Client: The target is a response regulator transcription factor from Micrococcales, and the binder is an antibody Fv, numbered sequentially along each chain.
Target sequence: MRRGGEASRLIGVVGDPDAALAELTSRERQVLDLLAEGLSNGQIAQRLYISTKTASVHVSAILRKLGVASRTEAAVLATRQVA
Starting heavy and light chains, the first reference: VH: QVQLQESGPGLVKPSQTLSLTCSFSGFSFSSSDDEIGWIRQPSGKGLEWLAHISSDGETDYNPSLKSRLTISKDTSKNQVSLKITSVTAADTAVYFCARSDDPEYGLTDWGQGTLVTVSS VL: DIQMTQSTSSLSASVGDRVTITCRASQDIENILSWYQQKPGKAVKLLIYYADYLQSGVPSRFSGSGSGTDYTLTISSLQQEDFATYFCLQTFSDVLTFGQGTKLEIK

Predicted starting complex, target first:
């Protein structure tokens, strides 16, 4: 299992991804689950009855909290168990 | 170094059109997340958002003022402009431009503001 | 429109005090709230974004907290340069609205 100590340039200073996932709000977790299903920000917004801009804000906050650079990396963390 | 600088007429007569220009530097205004907007503050009062424009040209306006507002950009000059038609004394305020470079961060960079007085 | 209420318009404090400033939204804004510092003749500064994240270059004595409709800005040990007016802003809606502001004055 790969730890975050020498991961990507952002993840290299971030601790365990499981701890970061636990810090997400319930709304952020809903957004993360939908982006892991492959939904765009517009589709997430429609599903959750929020604006596309609000969905974008939550996505940005999720990427920052997880220490990842992309939606693809966030989706991988959401769909896999990490030690 | 991100910088924004407002310029305007200083004094405008009632019923005229107020024109404001925000000149910016230190970023390219090219990301779809980049927005520049206008906020005003009457003396001794709170801040009121007026409008913003994204780098791709999408605009949003304060609905209470929308019929009087036009925001536009000139990317070749690194400028964003606001026009307010049919001004009254209620439009006397300090006018600020501000940038948002990411929807999460709110209004990350502000100009110093420019005073506009509407005098009958 | 979402109304933002800062119930205290003016607050007096001394250097070294712990100060709290509150902001209430008329509906859940899902932490999409930012705090600003305004001083006369100066550009407004972003302090806190997404309710509780500190903007780069802002001293660590500033912190944000809250969720839902209730949000707080805290200054843990007030400094001379912190006397200013503080505003909250919601950007949850496409129609942006500010709180009325709280002026922090020297006692």
């Amino acid at each position: 299992m790969r730890r975050g100590g020498e991961a990507s340039r952002l993840i290299g200073v971030v601790g365990d991804p499981d701890a970061a996932l636990a810090e997400l709000t319930s709304r952020e977790r809903q957004v993360l689950d939908l982006l892991a299903e492959g939904l765009s920000n517009g589709q997430i917004a429609q599903r959750l009855y929020i604006s596309t801009k609000t969905a974008s804000v939550h996505v940005s906050a999720i990427l920052r909290k997880l220490g990842v650079a992309s939606r693809t990396e966030a989706a991988v963390l959401a769909t896999r168990q990490v030690a | 170094q991100v910088q924004l600088q407002e310029s305007g007429p200083g004094l405008v007569k009632p019923s005229q059109t107020l024109s404001l220009t925000c000149s910016f530097s230190g970023f390219s205004f090219s990301s779809s997340d980049d927005e520049i907007g206008w906020i005003r503050q009457p003396s001794g009062k709170g801040l009121e958002w007026l409008a913003h424009i994204s780098s791709d040209g999408e605009t949003d306006y304060n609905p209470s003022l929308k019929s009087r507002l036009t925001i536009s950009k000139d990317t070749s000059k690194n400028q964003v402009s606001l026009k307010i038609t049919s001004v009254t004394a209620a439009d006397t305020a300090v006018y600020f431009c501000a940038r948002s470079d990411d929807p999460e961060y709110g209004l990350t960079d502000w100009g110093q503001g420019t005073l506009v007085t509407v005098s009958s | 429109d979402i109304q933002m209420t800062q119930s205290t318009s003016s607050l007096s404090a001394s250097v070294g005090d712990r100060v709290t400033i509150t902001c209430r939204a008329s509906q859940d804004i899902e932490n999409i709230l930012s705090w600003y510092q305004q001083k006369p003749g100066k550009a407004v500064k972003l302090l806190i974004y997404y309710a509780d994240y500190l903007q780069s270059g802002v001293p660590s004595r500033f912190s944000g907290s809250g969720s839902g409709t209730d949000y707080t800005l805290t200054i843990s040990s007030l400094q001379q340069e912190d006397f200013a007016t503080y505003f909250c802003l919601q950007t949850f809606s496409d129609v942006l609205t500010f709180g009325q502001g709280t002026k922090l004055e020297i006692k």
All structures here are computed, and every effect on binding comes from a computed interface score, not an experiment.

Client: The first mutant carries E to G at position 104 and T to Y at position 108, both heavy. In the reference, heavy E104 packs against target S60 and A61 and forms a salt bridge with target R64, while heavy T108 has no steady contact. Is binding impaired by this pair?

Consultant: Yes, it's predicted to be impaired, and the reference stays. The model can't place this mutant reliably, so its new contacts can't be read. Glycine removes the negative charge facing R64, which may contribute, but the two mutations aren't separated.

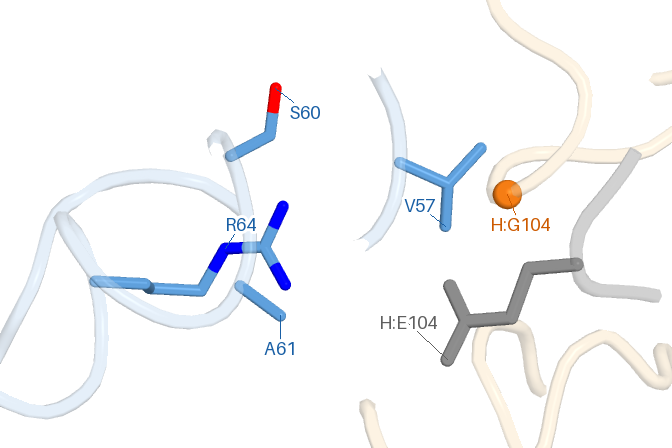
Heavy E104G, with the old side chain in gray, the new one in orange and target residues V57, S60, A61 and R64 in blue. These views use one predicted model apiece and draw its polar contacts as dashes; the text follows the consensus of the predictions, so the two can differ.

Client: Now heavy D to E at position 101, heavy E to G at position 104 and light F to Y at position 92. Heavy D101 has no steady contact, heavy E104 is as before, and light F92 packs on target T54, with a hydrogen bond from its backbone. Is binding gained or reduced?

Consultant: Neither; predicted binding is about unchanged, so the reference stays. G104 only grazes V57, Y92 still packs on T54, and E101 touches nothing steadily. The pose shifts: heavy E35 loses its salt bridge with K53, while light D94 gains one. That exchange of charge pairs may help balance the losses.

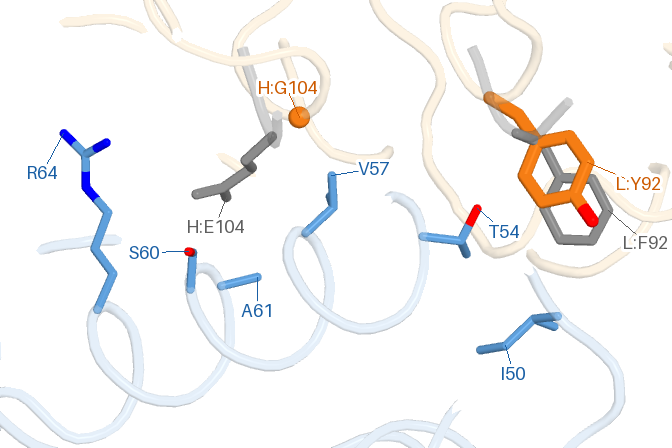
Heavy E104G and light F92Y, with target residues I50, T54, V57, S60, A61 and R64.

Client: Next, heavy P to G at position 103 and light Y to F at position 53. Heavy P103 packs on target V57; light Y53 packs on R64 and K65. What happens to affinity for the target?

Consultant: Predicted affinity rises, and this mutant becomes the reference, carrying both mutations forward. G103 has no steady contact, but F53 now packs on A61 as well as R64 and K65. The pose shifts, light Y49 gains a hydrogen bond to R64, and heavy E104 gives up its packing on S60 and A61. The greasier ring at light 53 may suit this patch, though the glycine could matter too.

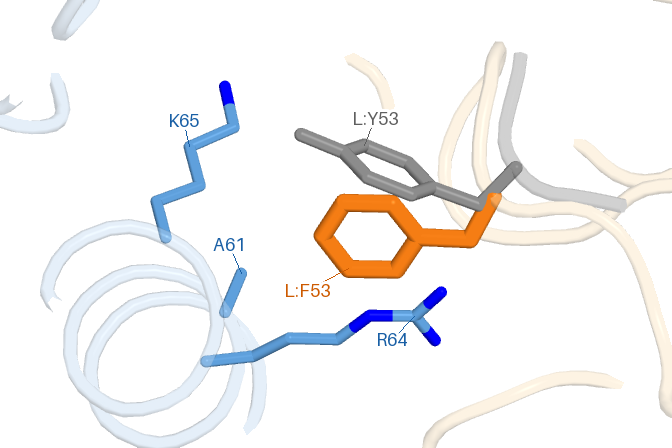
Light Y53F, with target residues A61, R64 and K65.

Client: On that reference, take light Y to T at position 49 and light Y to F at position 50. Y49 hydrogen-bonds to target R64. Y50 hydrogen-bonds to E28 and H58 and packs on both, plus V57 and A61. Tell me if the pair compromises binding.

Consultant: Yes, predicted binding is severely compromised, and the reference stands. No reliable pose emerges, so the new contacts are unknown. Phenylalanine keeps the ring at position 50 but lacks the hydroxyl, a likely cost where polar partners are close. Losing Y49 may add to it.

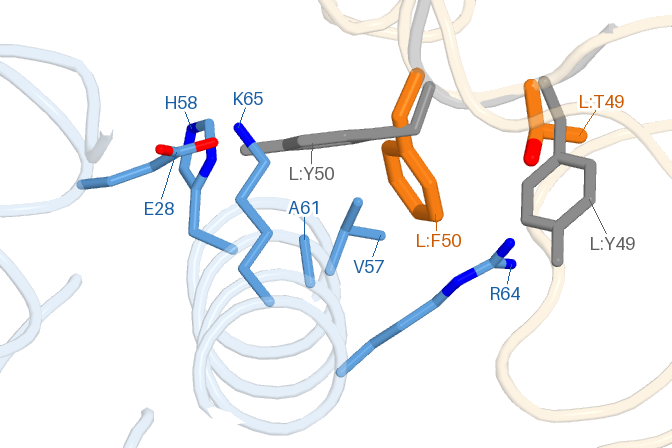
Light Y50F and Y49T laid onto the earlier design's pose, with target residues E28, V57, H58, A61, R64 and K65.

Client: Light E to D at position 30 and light F to I at position 53, then. E30 forms a salt bridge with target R27, packs on it and hydrogen-bonds to H58; F53 packs on A61, R64 and K65. Is this mutant likely to be stickier toward the target?

Consultant: No, it's predicted to be far less sticky, so the reference is kept. Its placement is too uncertain to read contacts. Aspartate keeps the charge on a shorter side chain, and isoleucine gives up the aromatic ring; either may weaken the fit.

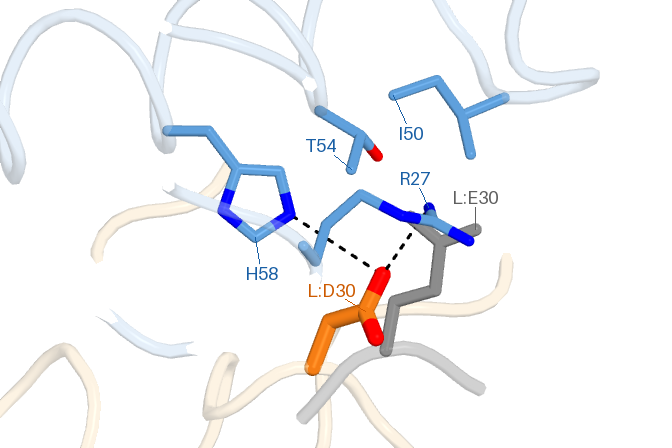
Light E30D, with target residues R27, I50, T54 and H58.

Client: Is binding impaired by light E to V at position 30 with light Y to R at position 50? These replace the same E30 contacts with R27 and H58, and the same Y50 contacts with E28, V57, H58 and A61.

Consultant: Yes, the predicted impairment is large, and the reference holds. Again the pose can't be trusted. Valine has no charge to pair with R27, which probably hurts, but the arginine's share can't be told apart.

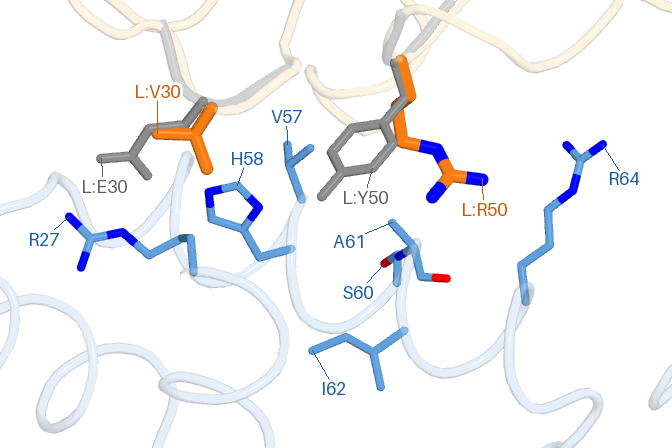
Light Y50R and E30V laid onto the earlier design's pose, with target residues R27, V57, H58, S60, A61, I62 and R64.

Client: Consider heavy G to K at position 103, light N to K at position 31 and light F to Y at position 53. G103 has no steady contact, N31 just grazes target T25, and F53 packs on A61, R64 and K65. Is binding gained or reduced?

Consultant: Strongly reduced, by prediction, so nothing carries forward. Y53 keeps all three packing partners and adds a side-chain hydrogen bond to the backbone of A61, yet that doesn't rescue the mutant. K103 finds no steady contact, and K31 sits near target K65, where like charges probably repel. In the shifted pose, light E30 no longer packs on R27, nor light I32 on H58.

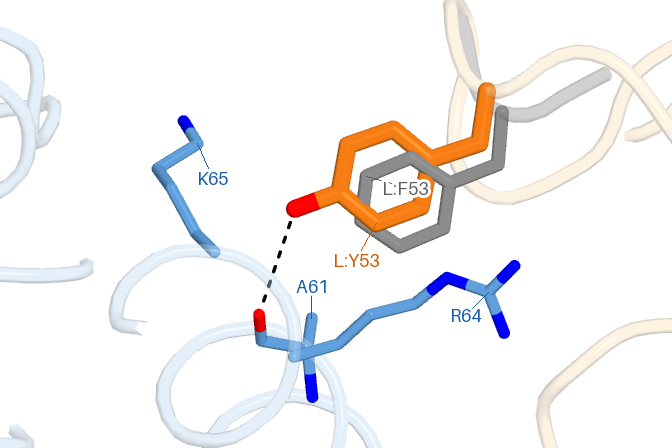
Light F53Y, with target residues A61, R64 and K65.

Client: What happens to affinity when heavy G to R at position 103 joins light F to Y at position 53? The old residues are the same G103, without steady contact, and F53, packed on A61, R64 and K65.

Consultant: Predicted affinity falls sharply, and the reference remains. There's no dependable pose to interpret. Another positive charge may be unwelcome beside a target surface rich in lysine and arginine, though the tyrosine could also contribute.

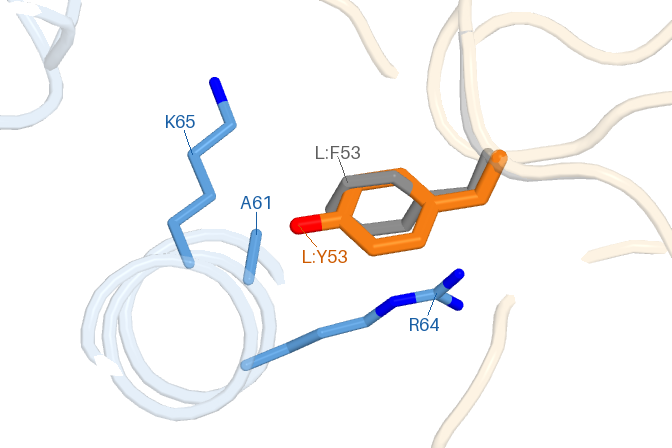
Light F53Y laid onto the earlier design's pose, with target residues A61, R64 and K65.

Client: Tell me if heavy E to V at position 104, light Y to R at position 49 and light L to I at position 54 compromise binding. In this reference E104 has no steady contact, Y49 hydrogen-bonds to target R64, and L54 brushes R64.

Consultant: Yes, predicted binding is badly compromised; the reference stays. The mutant's contacts can't be resolved. Arginine at light 49 would likely set positive charge against R64, but three mutations arrive together.

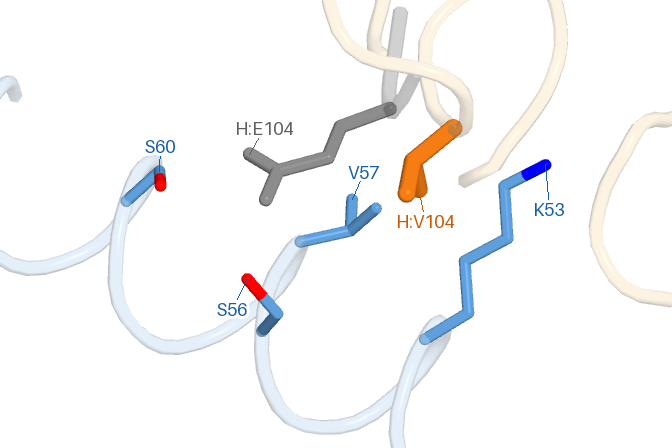
Heavy E104V laid onto the earlier design's pose, with target residues K53, S56, V57 and S60.

Client: Next come heavy I to V at position 36, heavy Y to G at position 105 and light F to Y at position 92. I36 doesn't contact the target steadily, Y105 grazes S60 and A61, and F92 packs on I50 and T54. Is this mutant likely to be stickier?

Consultant: Yes, it's predicted to be stickier, and it becomes the reference with all three mutations added. V36 still makes no steady contact, and G105 only skims V57. Y92 packs on T54, and its backbone hydrogen-bonds there. These modest changes don't clearly explain the gain or show which mutation brings it.

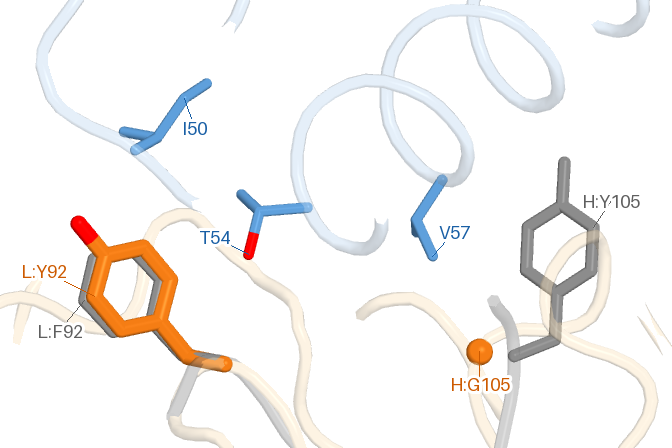
Light F92Y and heavy Y105G, the old binder laid onto the new pose, with target residues I50, T54 and V57.

Client: Against this newer reference, is binding impaired by light N to T at position 31 and light Y to N at position 50? N31 skims T25, while Y50 still has its hydrogen bonds to E28 and H58 and its packing on E28, V57, H58 and A61.

Consultant: Yes, severely, by prediction, and the reference is unchanged. N50 only grazes V57 and A61, and T31 has no steady contact. Asparagine is polar but small and lacks the ring, which probably explains much of the lost contact.

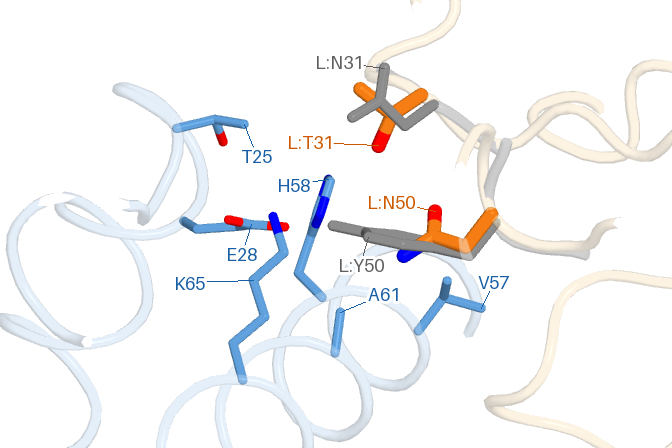
Light Y50N and N31T, with target residues T25, E28, V57, H58, A61 and K65.

Client: Heavy D to M at position 60 and heavy T to Q at position 108 both replace residues without steady target contacts. Is binding gained or reduced?

Consultant: Neither; predicted binding is about the same, and the reference stays. M60 and Q108 don't touch the target steadily either, which fits the small effect.

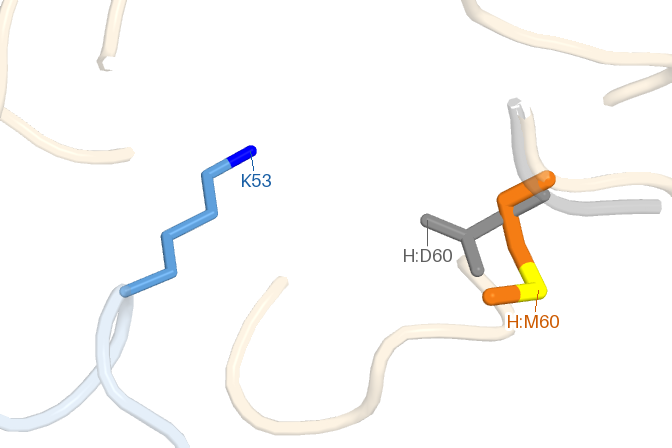
Heavy D60M, with target residue K53.

Client: What happens to affinity with heavy D to E at position 101, heavy G to E at position 103 and light Y to T at position 92? D101 now has a salt bridge with target R2, G103 grazes S60, and Y92 packs on T54 with a backbone hydrogen bond.

Consultant: Predicted affinity falls, so the reference is retained. E101 loses the R2 contact, E103 merely skims K53 and V57, and T92 barely reaches T54. Light E30 gains packing on T54, but light I32 loses H58. The missing ring at light 92 and the lost salt bridge may both count.

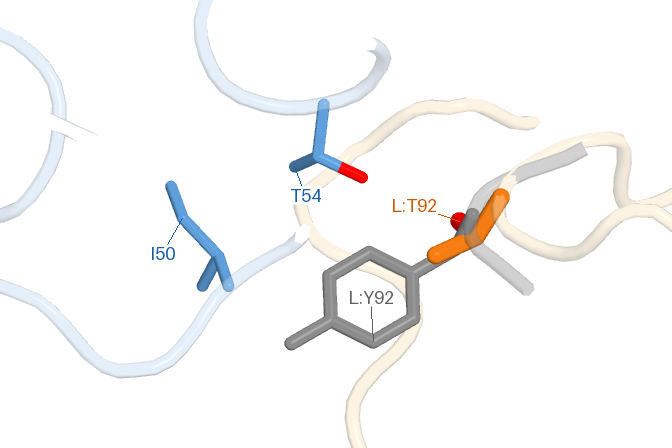
Light Y92T, with target residues I50 and T54.

Client: Tell me if light I to T at position 32, Y to D at position 49 and Y to F at position 50 compromise binding. I32 packs on T54, V57 and H58; Y49 hydrogen-bonds to R64; Y50 has its usual bonds to E28 and H58 and packing on E28, V57, H58 and A61.

Consultant: Yes, there's a large predicted loss, and the reference stands. The pose shifts: T32 packs on K53 and V57 and hydrogen-bonds to T54, D49 has no steady contact, and F50 packs on S56, V57 and S60. Heavy S100 and the backbone of heavy E104 gain hydrogen bonds to K53, and light E30 packs on T54, but light F53 loses A61, R64 and K65. Losing the hydroxyl at light 50 may again matter.

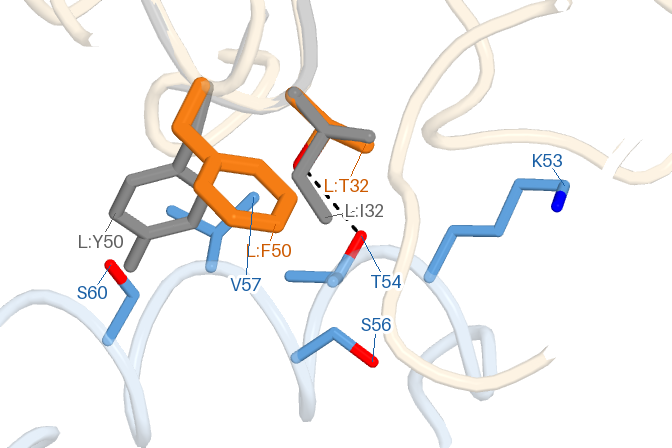
Light Y50F and I32T, the old binder laid onto the new pose, with target residues K53, T54, S56, V57 and S60.

Client: Is a mutant with heavy D to F at position 102, heavy G to I at position 105 and light F to W at position 53 likely to be stickier? D102 packs on K53, G105 skims V57, and F53 packs on A61, R64 and K65.

Consultant: No, it's predicted to be much less sticky, and the reference stays. F102 still packs on K53 and W53 keeps all three neighbors, while I105 has no steady contact. The contacts alone don't explain so large a drop; removing the negative charge near K53 is one possible factor.

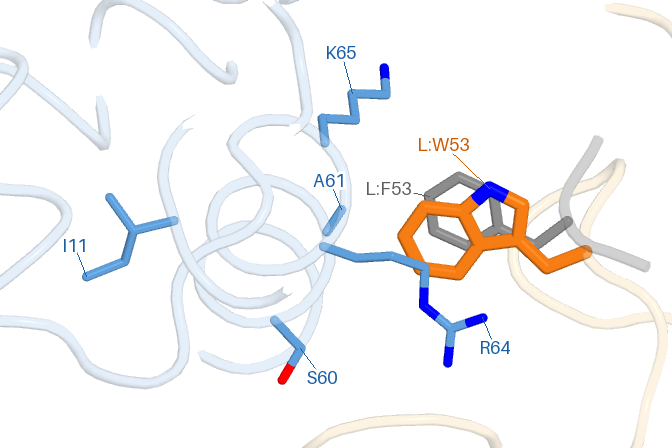
Light F53W, with target residues I11, S60, A61, R64 and K65.

Client: Is binding impaired by light F to Y at position 53 and light D to Y at position 94? F53 packs on A61, R64 and K65, and D94 grazes S51 and K53.

Consultant: Yes, heavily, by prediction, so the reference is kept. Y53 packs on R64 and K65 but not A61, and Y94 has no steady contact. Heavy E104 gains a salt bridge with R64 in the shifted pose, which doesn't compensate. Losing D94's negative charge near K53 may contribute.

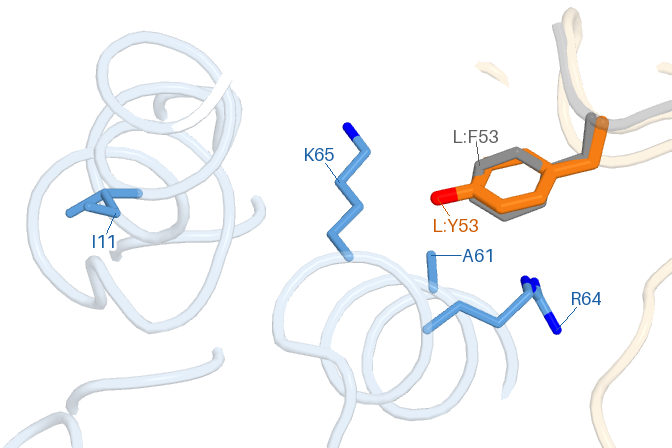
Light F53Y, with target residues I11, A61, R64 and K65.

Client: And heavy E to P at position 104 with light E to N at position 30? E104 now packs on target R2 and forms a salt bridge with it; E30 does the same with R27 and hydrogen-bonds to H58. Is binding gained or reduced?

Consultant: Greatly reduced, by prediction, and the reference stands. The pose shifts, P104 packs on S60, and N30 only grazes R27 and H58. Both replacements are uncharged, so losing two salt bridges is a plausible reason.

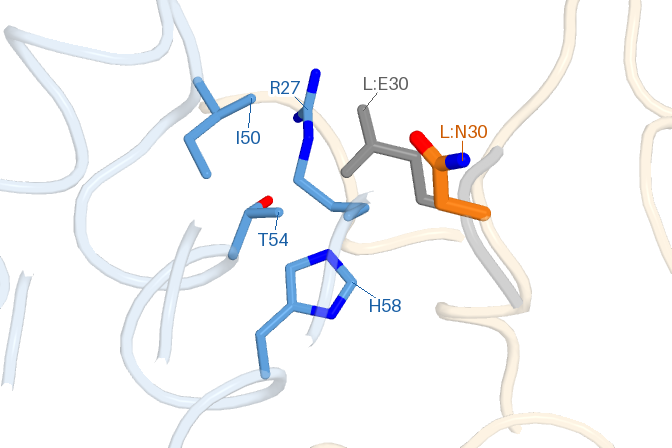
Light E30N, with target residues R27, I50, T54 and H58.

Client: Which design is best overall, then?

Consultant: The reference that's still standing: the start plus heavy I36V, P103G and Y105G and light Y53F and F92Y. It's predicted to bind far better than the start, with moderate confidence in its interface.
Final heavy and light chains: VH: QVQLQESGPGLVKPSQTLSLTCSFSGFSFSSSDDEVGWIRQPSGKGLEWLAHISSDGETDYNPSLKSRLTISKDTSKNQVSLKITSVTAADTAVYFCARSDDGEGGLTDWGQGTLVTVSS VL: DIQMTQSTSSLSASVGDRVTITCRASQDIENILSWYQQKPGKAVKLLIYYADFLQSGVPSRFSGSGSGTDYTLTISSLQQEDFATYFCLQTYSDVLTFGQGTKLEIK

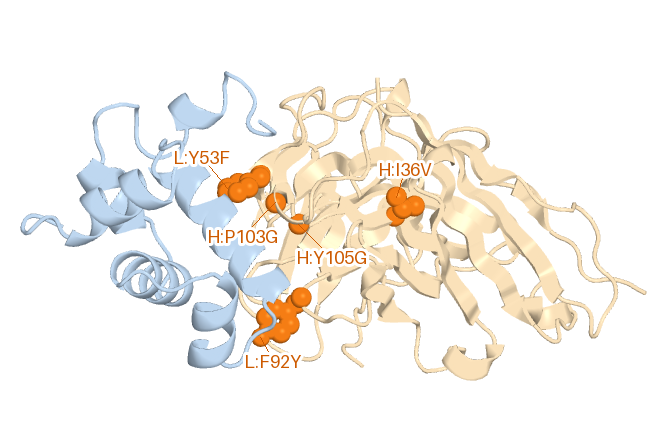
The whole final complex, with the target in pale blue, the binder in pale orange and the side chains that differ from the start as orange spheres.

Client: So what does this target want from a binder?

Consultant: The predictions favor a light chain that grips the target's helices, with acids facing its basic residues. Light Y50 looks central: its ring packs and the residue hydrogen-bonds to E28 and H58, and F, R and N all appear in far weaker mutants. Light E30 pairs with R27, and D, V and N all fare badly there. Light Y49, near R64, isn't replaced successfully by T, R or D.

Light 53 favors phenylalanine against A61, R64 and K65; mutants with Y, I or W there score far worse. Light 92 accepts either F or Y, while T appears in a weaker mutant. Light I32 offers a greasy surface to T54, V57 and H58. These mutations come in combinations, so each lesson is likely rather than proven.

On the heavy chain, acids suit the basic residues: E35 and D102 at K53, D101 and E104 at R2. Position 104 depends on context, since glycine there is once neutral and once harmful in the starting background. What to avoid is added positive charge near R64, K65 and K53, notably at heavy 103 and light 31 and 49, and small or uncharged replacements at the light-chain anchors. Heavy 60 and 108, away from the target, look freer to vary.